# Designing a nanobody against a bacterial HTH crp-type domain-containing protein

Target, a bacterial HTH crp-type domain-containing protein: MIQLIEQVTFQKLDQRLAAILLRRGPALHTTHQQLADELGSVREVISRLLNDFKEQGAVAVERGKIFVLKETILQQIAQTEGDFSH

Starting nanobody, numbered sequentially along the chain: QVQLQESGGGLVQAGGSLRLSCAASGSISSLNTMTWYRQAPGKQREWVATMKEDGRLAYASSVEGRFTLSRDNAKNTVYLQMNSLKPEDTAVYYCNLYMNLRNYWGQGTQVTVSS

The two are predicted to dock like this:
Amino acid sequence: MIQLIEQVTFQKLDQRLAAILLRRGPALHTTHQQLADELGSVREVISRLLNDFKEQGAVAVERGKIFVLKETILQQIAQTEGDFSH
Amino acid sequence: QVQLQESGGGLVQAGGSLRLSCAASGSISSLNTMTWYRQAPGKQREWVATMKEDGRLAYASSVEGRFTLSRDNAKNTVYLQMNSLKPEDTAVYYCNLYMNLRNYWGQGTQVTVSS
């Protein structure tokens, strides 16, 4: 059960945030608190993740608005796969 | 190799207009994202406007309605038409080209808006 729960919830918070932005973009009218509630997190964590995305140029962040600028950056974050060499 | 050159900056009175150009040279993919940023002295660089690879446009709230993006694909050039300029628009304007998972930057062009 613990292994199954970890597999079901293995997707990291940054992956889940990136997926939401891609799904609801390219212009989102939302607050960092609302995103935190949706993701089961706290506002401060969501704000740090959004700043990381902004520093990568993937989004622009304004009061009550998020613009998706470079979808491929978010797609790579959302689609993080374990790439294992043999 | 990709190079970007901004041009069209200068001194203009408040209420005036300028058109900035960002000309790209080298191997330019049609699947690119072009962004204008600006940086005033003593401030952090701020986002101004983006033309996405599918042609969709996004503008910072501070410039929406006054600034317009356009492009000339034959010249690999993106333009920023800046109307109703305010002293607060004074900054060095930089273009950024994102393609093939890489960012390319121009050297910037100065825009000065006097009252």
């Amino acid at each position: 059960m613990i292994q199954l729960i970890e597999q079901v919830t293995f997707q990291k918070l940054d992956q889940r945030l990136a997926a939401i932005l891609l799904r609801r973009g390219p212009a989102l009218h939302t607050t960092h608190q609302q995103l935190a509630d949706e993701l089961g997190s706290v506002r401060e964590v969501i704000s740090r993740l959004l700043n990381d995305f902004k520093e990568q140029g993937a989004v622009a962040v304004e009061r009550g608005k998020i613009f998706v600028l470079k979808e491929t950056i978010l797609q790579q974050i959302a689609q993080t796969e374990g790439d294992f060499s043999h | 190799q990709v190079q970007l050159q901004e041009s069209g900056g200068g001194l203009v009175q408040a209420g005036g207009s300028l058109r900035l150009s960002c000309a790209a040279s080298g191997s330019i993919s049609s699947l690119n994202t072009m962004t204008w940023y600006r940086q005033a002295p003593g401030k952090q660089r701020e986002w101004v406007a983006t033309m996405k690879e599918d042609g969709r446009l996004a503008y910072a709230s501070s410039v929406e309605g006054r600034f317009t993006l356009s492009r000339d694909n034959a010249k690999n050039t993106v333009y920023l038409q800046m109307n109703s300029l305010k002293p607060e628009d004074t900054a060095v304007y930089y273009c950024n080209l994102y393609m093939n998972l890489r960012n390319y930057w121009g050297q910037g062009t100065q825009v000065t808006v006097s009252s």

Every structure and every effect on binding described here is a computed prediction, not a measurement.

## Trial 1

Q: The binder's Thr50, in CDR2, rests against target Leu69. What does T50V do?

A: It is expected to reduce affinity sharply, and no reliable binding pose emerges. Valine is about the same size as threonine, so the lost hydroxyl may matter, although the contacts do not show how.

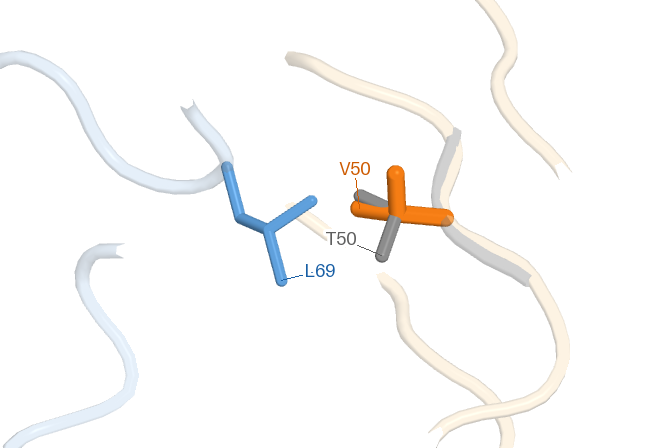
T50V overlaid on the parent's pose near target Leu69, with the old side chain gray, the new one orange and target residues blue. In every panel, a dashed line is a polar contact in that particular model; some don't hold up in repeat predictions, and the text doesn't count them.

## Trial 2

Q: Thr33, in CDR1, only grazes target Leu69 and Lys70. How does T33E fare?

A: A large drop in affinity is expected. The complex becomes uncertain, perhaps because a long, charged side chain fits poorly beside the target's leucine.

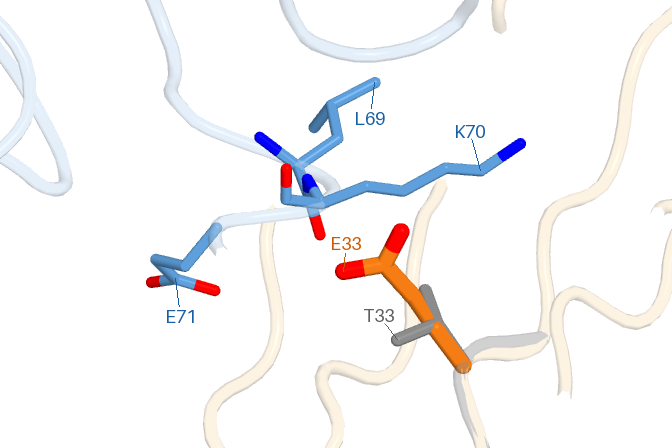
T33E on the parent's pose, with target Leu69, Lys70 and Glu71.

## Trial 3

Q: In CDR2, Lys52 hydrogen-bonds to the target's Val68 backbone and forms a salt bridge with its Glu71. In CDR3, Tyr98 lies against target Lys70 and Ile73 and hydrogen-bonds to Thr72. What happens when K52R and Y98F are combined with T33V at the lightly touching CDR1 position?

A: The combination is expected to enhance affinity and becomes the parent sequence. Val33 now presses against target Lys70. Arg52 keeps the backbone bond and reaches target Pro26 but lacks the salt bridge, while Phe98 keeps the ring's packing without the hydrogen bond. Added nonpolar contact may explain the gain, though no single substitution can be credited.

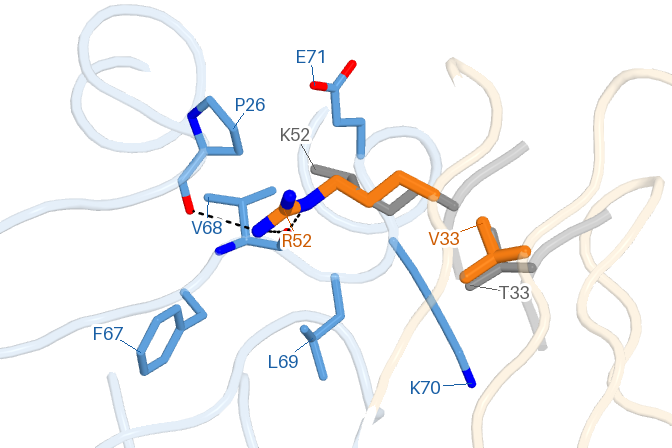
K52R and T33V, with target Pro26 and Phe67 through Glu71.

## Trial 4

Q: Asn103, in CDR3, hydrogen-bonds to target Lys70. What follows from N103Y?

A: This substitution is expected to reduce affinity greatly. The binder docks differently, with Tyr103 bonding to the target's Leu39 backbone and touching Gly40. The bulky ring may be a poor replacement for a small amide beside the lysine.

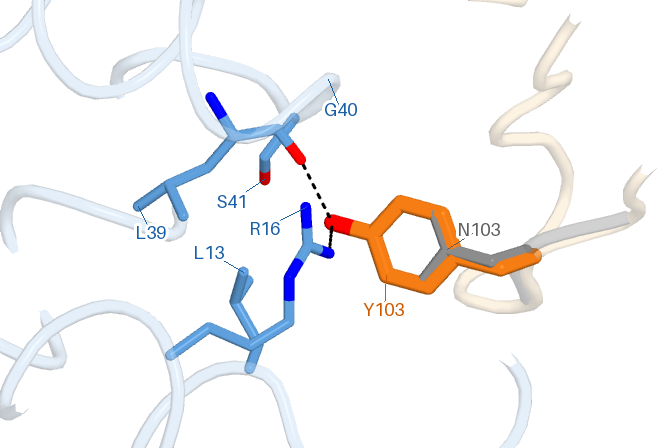
N103Y near target Leu39, Gly40 and Ser41, with the parent overlaid on the variant's pose.

## Trial 5

Q: In CDR2, Arg56 leans on target Pro26 and Ala58 brushes target Phe67, while CDR3's Phe98 covers target Lys70 and Ile73. What do R56K, A58T and F98G do together?

A: Predicted affinity falls steeply, and the binder has no dependable placement. Removing the aromatic ring is a plausible cause, but the other substitutions may contribute.

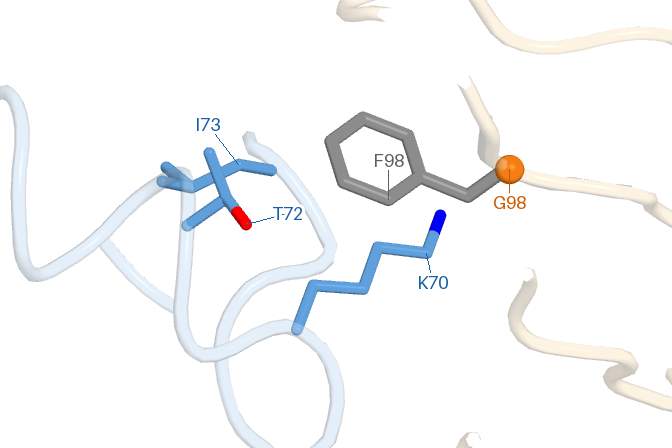
F98G on the parent's pose, with target Lys70, Thr72 and Ile73.

## Trial 6

Q: F98Y returns a hydroxyl to the binder ring that lies on target Lys70 and Ile73. What is the effect?

A: Affinity is expected to stay about the same, so the parent sequence keeps Phe98. Tyr98 regains its hydrogen bond to target Thr72, but the binder's Leu101 loses contact with that threonine. The two changes may cancel.

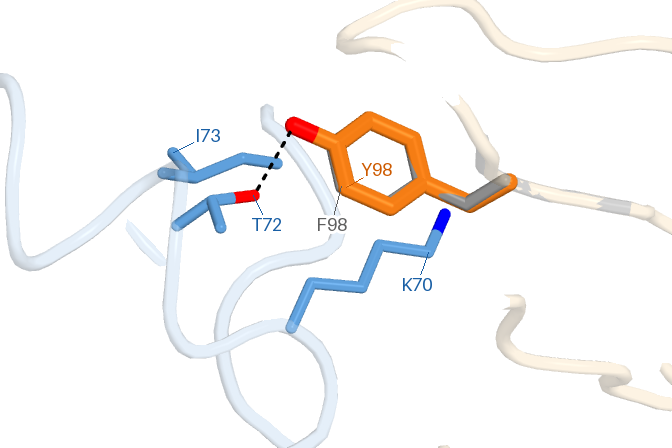
F98Y, with target Lys70, Thr72 and Ile73.

## Trial 7

Q: Glu53 and Ala58, in CDR2, skim target Thr72 and Phe67 respectively, and the binder's Phe98 sits on target Lys70 and Ile73. How do E53I, A58V and F98L fare?

A: Together they are expected to reduce affinity substantially. In an altered pose, Ile53, Val58 and Leu98 meet target Val42, Asp37 and Ser41 respectively. Leucine may be an inadequate substitute for the ring, though this trial does not isolate it.

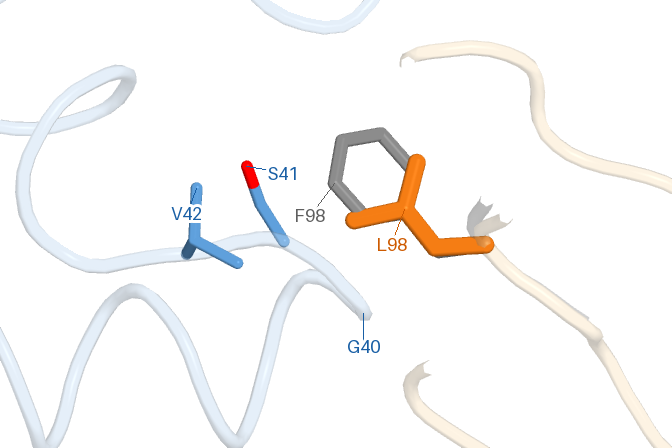
F98L near target Gly40, Ser41 and Val42, with the parent overlaid on the variant's pose.

## Trial 8

Q: Asn96, in CDR3, hydrogen-bonds to target Lys70. What does N96V do?

A: Much weaker binding is predicted, with no trustworthy pose. Valine's side chain cannot accept a hydrogen bond, which probably leaves the lysine's charged tip short of a partner.

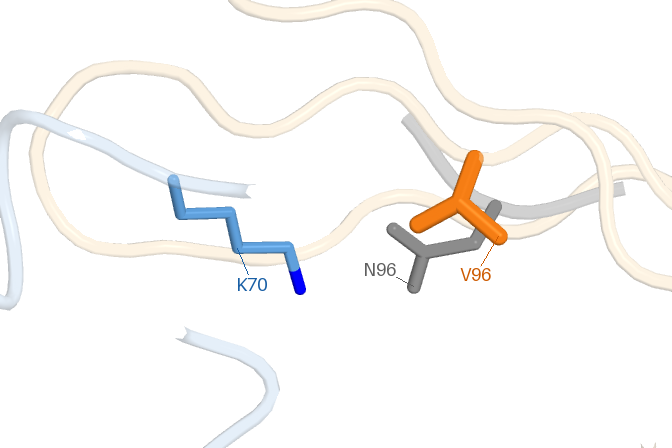
N96V, with target Lys70.

## Trial 9

Q: The binder's Arg52 contacts target Pro26 and the Val68 backbone, and its Asn96 and Asn103 both bond to target Lys70. What comes of R52V, N96Y and N103T?

A: The set is expected to reduce affinity severely. No convincing complex is modelled, possibly because three hydrogen-bonding positions are disturbed at once.

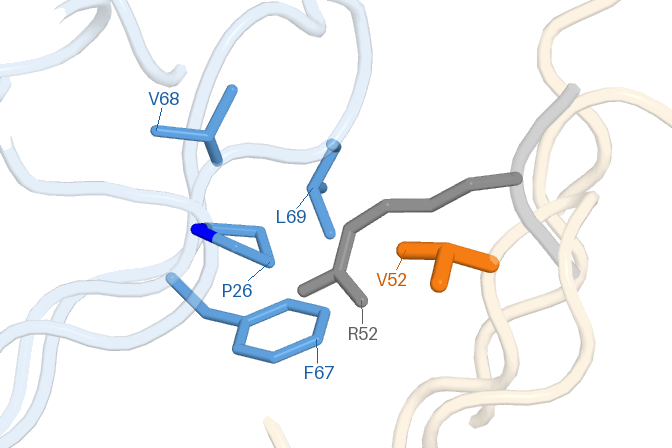
R52V, with target Pro26, Phe67, Val68 and Leu69.

## Trial 10

Q: The binder's Phe98 rests on target Lys70 and Ile73. How does F98A compare?

A: Expected affinity is far lower, and the pose is uncertain. A methyl group probably cannot cover the isoleucine and the lysine's hydrocarbon stem as either aromatic ring does.

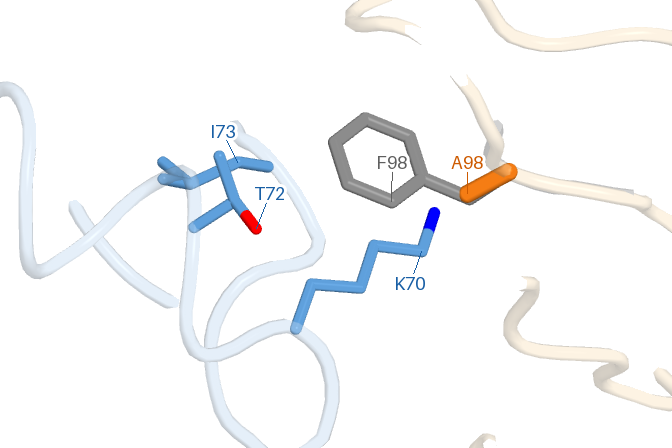
F98A on the parent's pose, with target Lys70, Thr72 and Ile73.

## Trial 11

Q: The binder's Thr50 still touches target Leu69. What happens with T50H?

A: Histidine is expected to reduce affinity heavily, leaving no clear docking position. Its ring may crowd the site, but since valine also fared badly, size alone is unlikely to explain the preference for threonine.

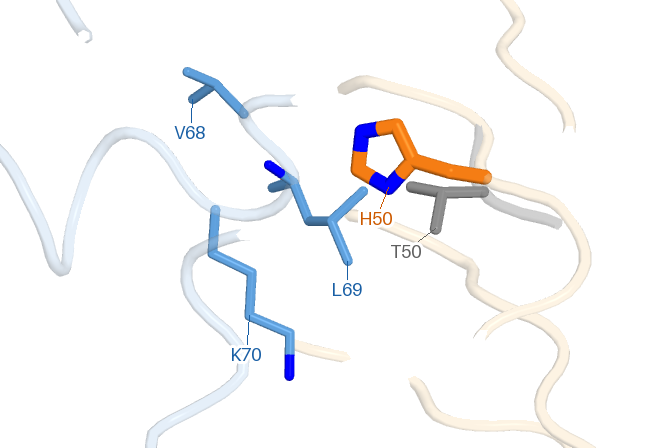
T50H, with target Val68, Leu69 and Lys70.

## Trial 12

Q: The binder's Glu53 makes only glancing contact with target Thr72. What does E53D do?

A: It is expected to enhance affinity and joins the parent sequence. Asp53 has no lasting target contact, but neighbouring Arg52 now lies against target Glu71 and forms a salt bridge with it. The shorter acid may help indirectly, by letting the arginine reposition.

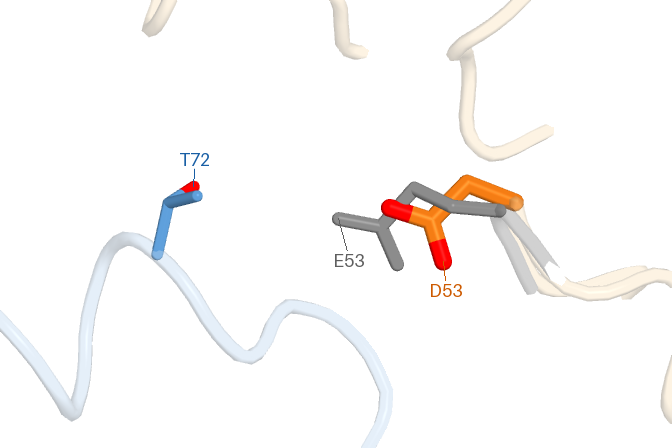
E53D, with target Thr72.

## Trial 13

Q: On the binder, Arg52 engages target Pro26, Val68 and Glu71, Asn96 bonds to target Lys70, and Phe98 covers target Lys70 and Ile73. What do R52Y, N96Y and F98G do?

A: A major loss of affinity is predicted, without a reliable pose. Giving up the salt bridge, the amide and the ring at position 98 could each play a part.

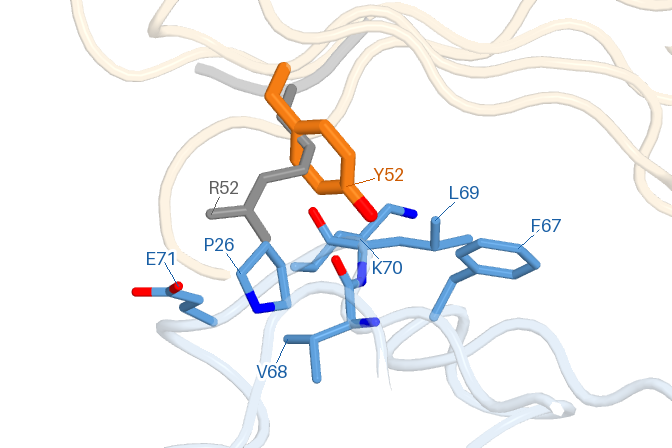
R52Y on the parent's pose, with target Pro26 and Phe67 through Glu71.

## Trial 14

Q: Leu101, in CDR3, lies against Thr72 and Gln76 on a target helix. How does L101D fare?

A: Aspartate is expected to reduce affinity drastically, and the binder's placement becomes doubtful. A short, charged side chain probably loses the packing and is costly to shield from water.

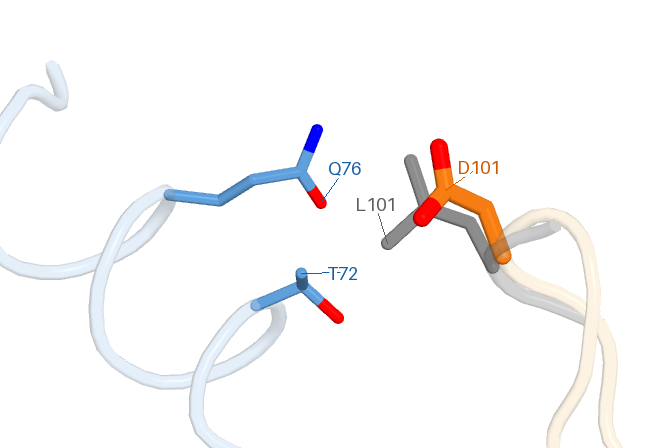
L101D on the parent's pose, with target Thr72 and Gln76.

## Trial 15

Q: The binder's Ala58 now sits against Phe67 on a target strand. What follows from A58L?

A: The substitution is expected to enhance affinity and is carried forward. Leu58 touches both target Phe67 and Pro26, so it likely fills out a hydrophobic patch. The gain comes even though the binder's Asp54 is now close to the like-charged target Glu71.

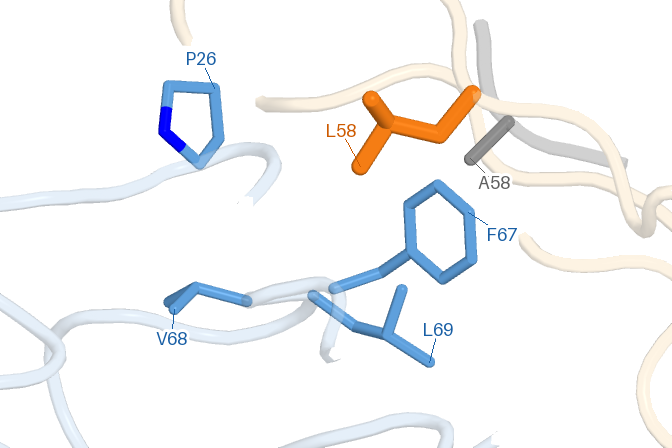
A58L, with target Pro26, Phe67, Val68 and Leu69.

## Trial 16

Q: The binder's Leu101 contacts target Thr72 and Gln76. What does L101Q do?

A: Little change in affinity is expected, and leucine stays. Gln101 trades the packing for a hydrogen bond to target Thr72. Being neutral and longer than aspartate may allow it to make an even exchange.

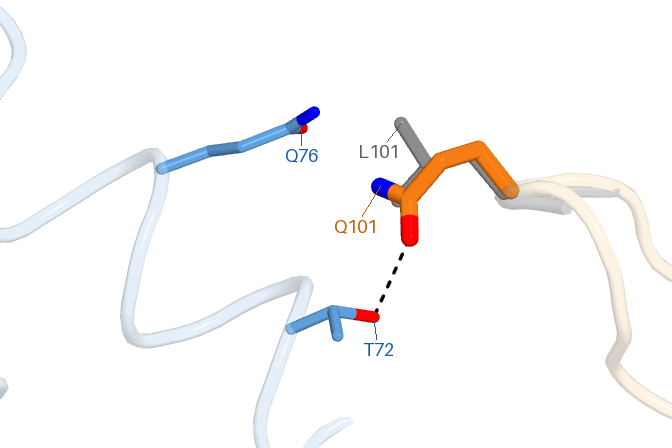
L101Q, with target Thr72 and Gln76.

## Trial 17

Q: The binder's Asn96 accepts a hydrogen bond from target Lys70. How does N96Q compare?

A: Predicted affinity is essentially unchanged, so the parent sequence retains asparagine. Gln96 makes the same bond, which, alongside the valine result, suggests that the amide matters more than its exact reach.

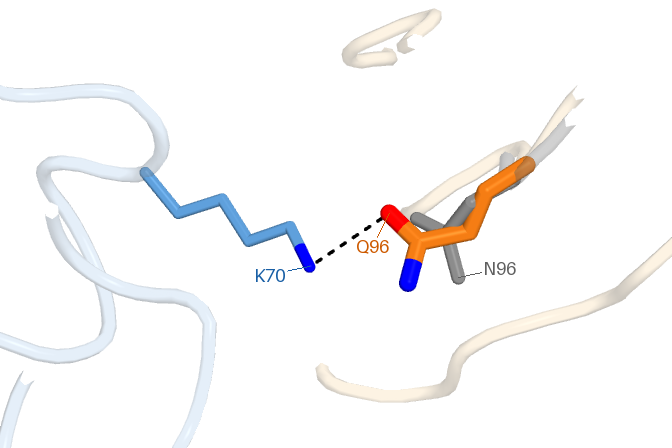
N96Q, with target Lys70.

## Trial 18

Q: The binder's Val33 touches target Lys70, its Asn103 bonds to that lysine, and its Leu101 meets target Thr72 and Gln76. What comes of V33I, L101K and N103Y?

A: They are expected to reduce affinity and are not kept. Ile33 still touches the lysine, while Lys101 only grazes target Gln76. Tyr103 lies against the lysine and bonds to the target's Gln56 backbone. Neither it nor the binder's Asn96 now hydrogen-bonds to target Lys70, which may explain the decline, together with the thinner helix contact.

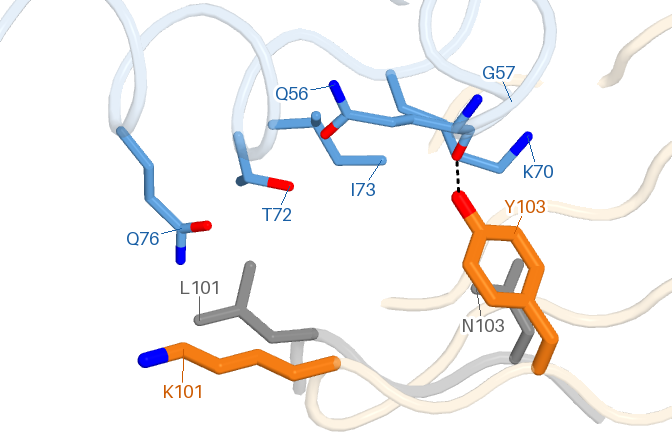
N103Y and L101K, with target Gln56, Lys70, Thr72 and Gln76.

## What this target wants

The best design carries T33V, K52R, E53D, A58L and Y98F. Its interface is confidently modelled, and these substitutions together are expected to enhance affinity greatly over the start.

Final sequence: QVQLQESGGGLVQAGGSLRLSCAASGSISSLNVMTWYRQAPGKQREWVATMRDDGRLLYASSVEGRFTLSRDNAKNTVYLQMNSLKPEDTAVYYCNLFMNLRNYWGQGTQVTVSS

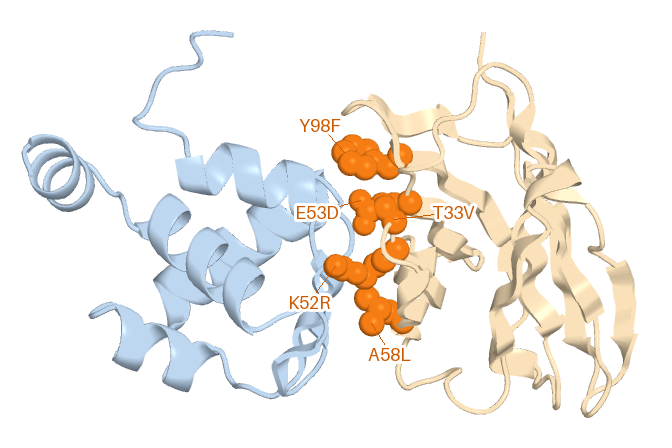
The final complex, with the target pale blue, the binder pale orange and side chains that differ from the start as orange spheres.

The predictions favor a binder that surrounds target Lys70. Amides at binder positions 96 and 103 accept its hydrogen bonds, with asparagine or glutamine serving at 96. Valine at 33 and an aromatic ring at 98, either phenylalanine or tyrosine, supply the packing.

Along the target's strands and nearby loops, the favored CDR2 has Thr50 against target Leu69 and a hydrophobic Leu58 spanning target Phe67 and Pro26, a proline that Arg56 also touches. Arg52 engages the target's Val68 backbone and Glu71, apparently helped by the binder's Asp53. At the target helix, binder position 101 suits leucine or glutamine. Two framework residues are never varied: Trp47 rests on target Ala60, Phe67 and Leu69, and Ser61 bonds to target Glu62 and Lys65.

In the binder, the predictions disfavor glutamate at 33, aspartate at 101, valine or histidine at 50, loss of the ring at 98, and loss of either amide beside the target's lysine.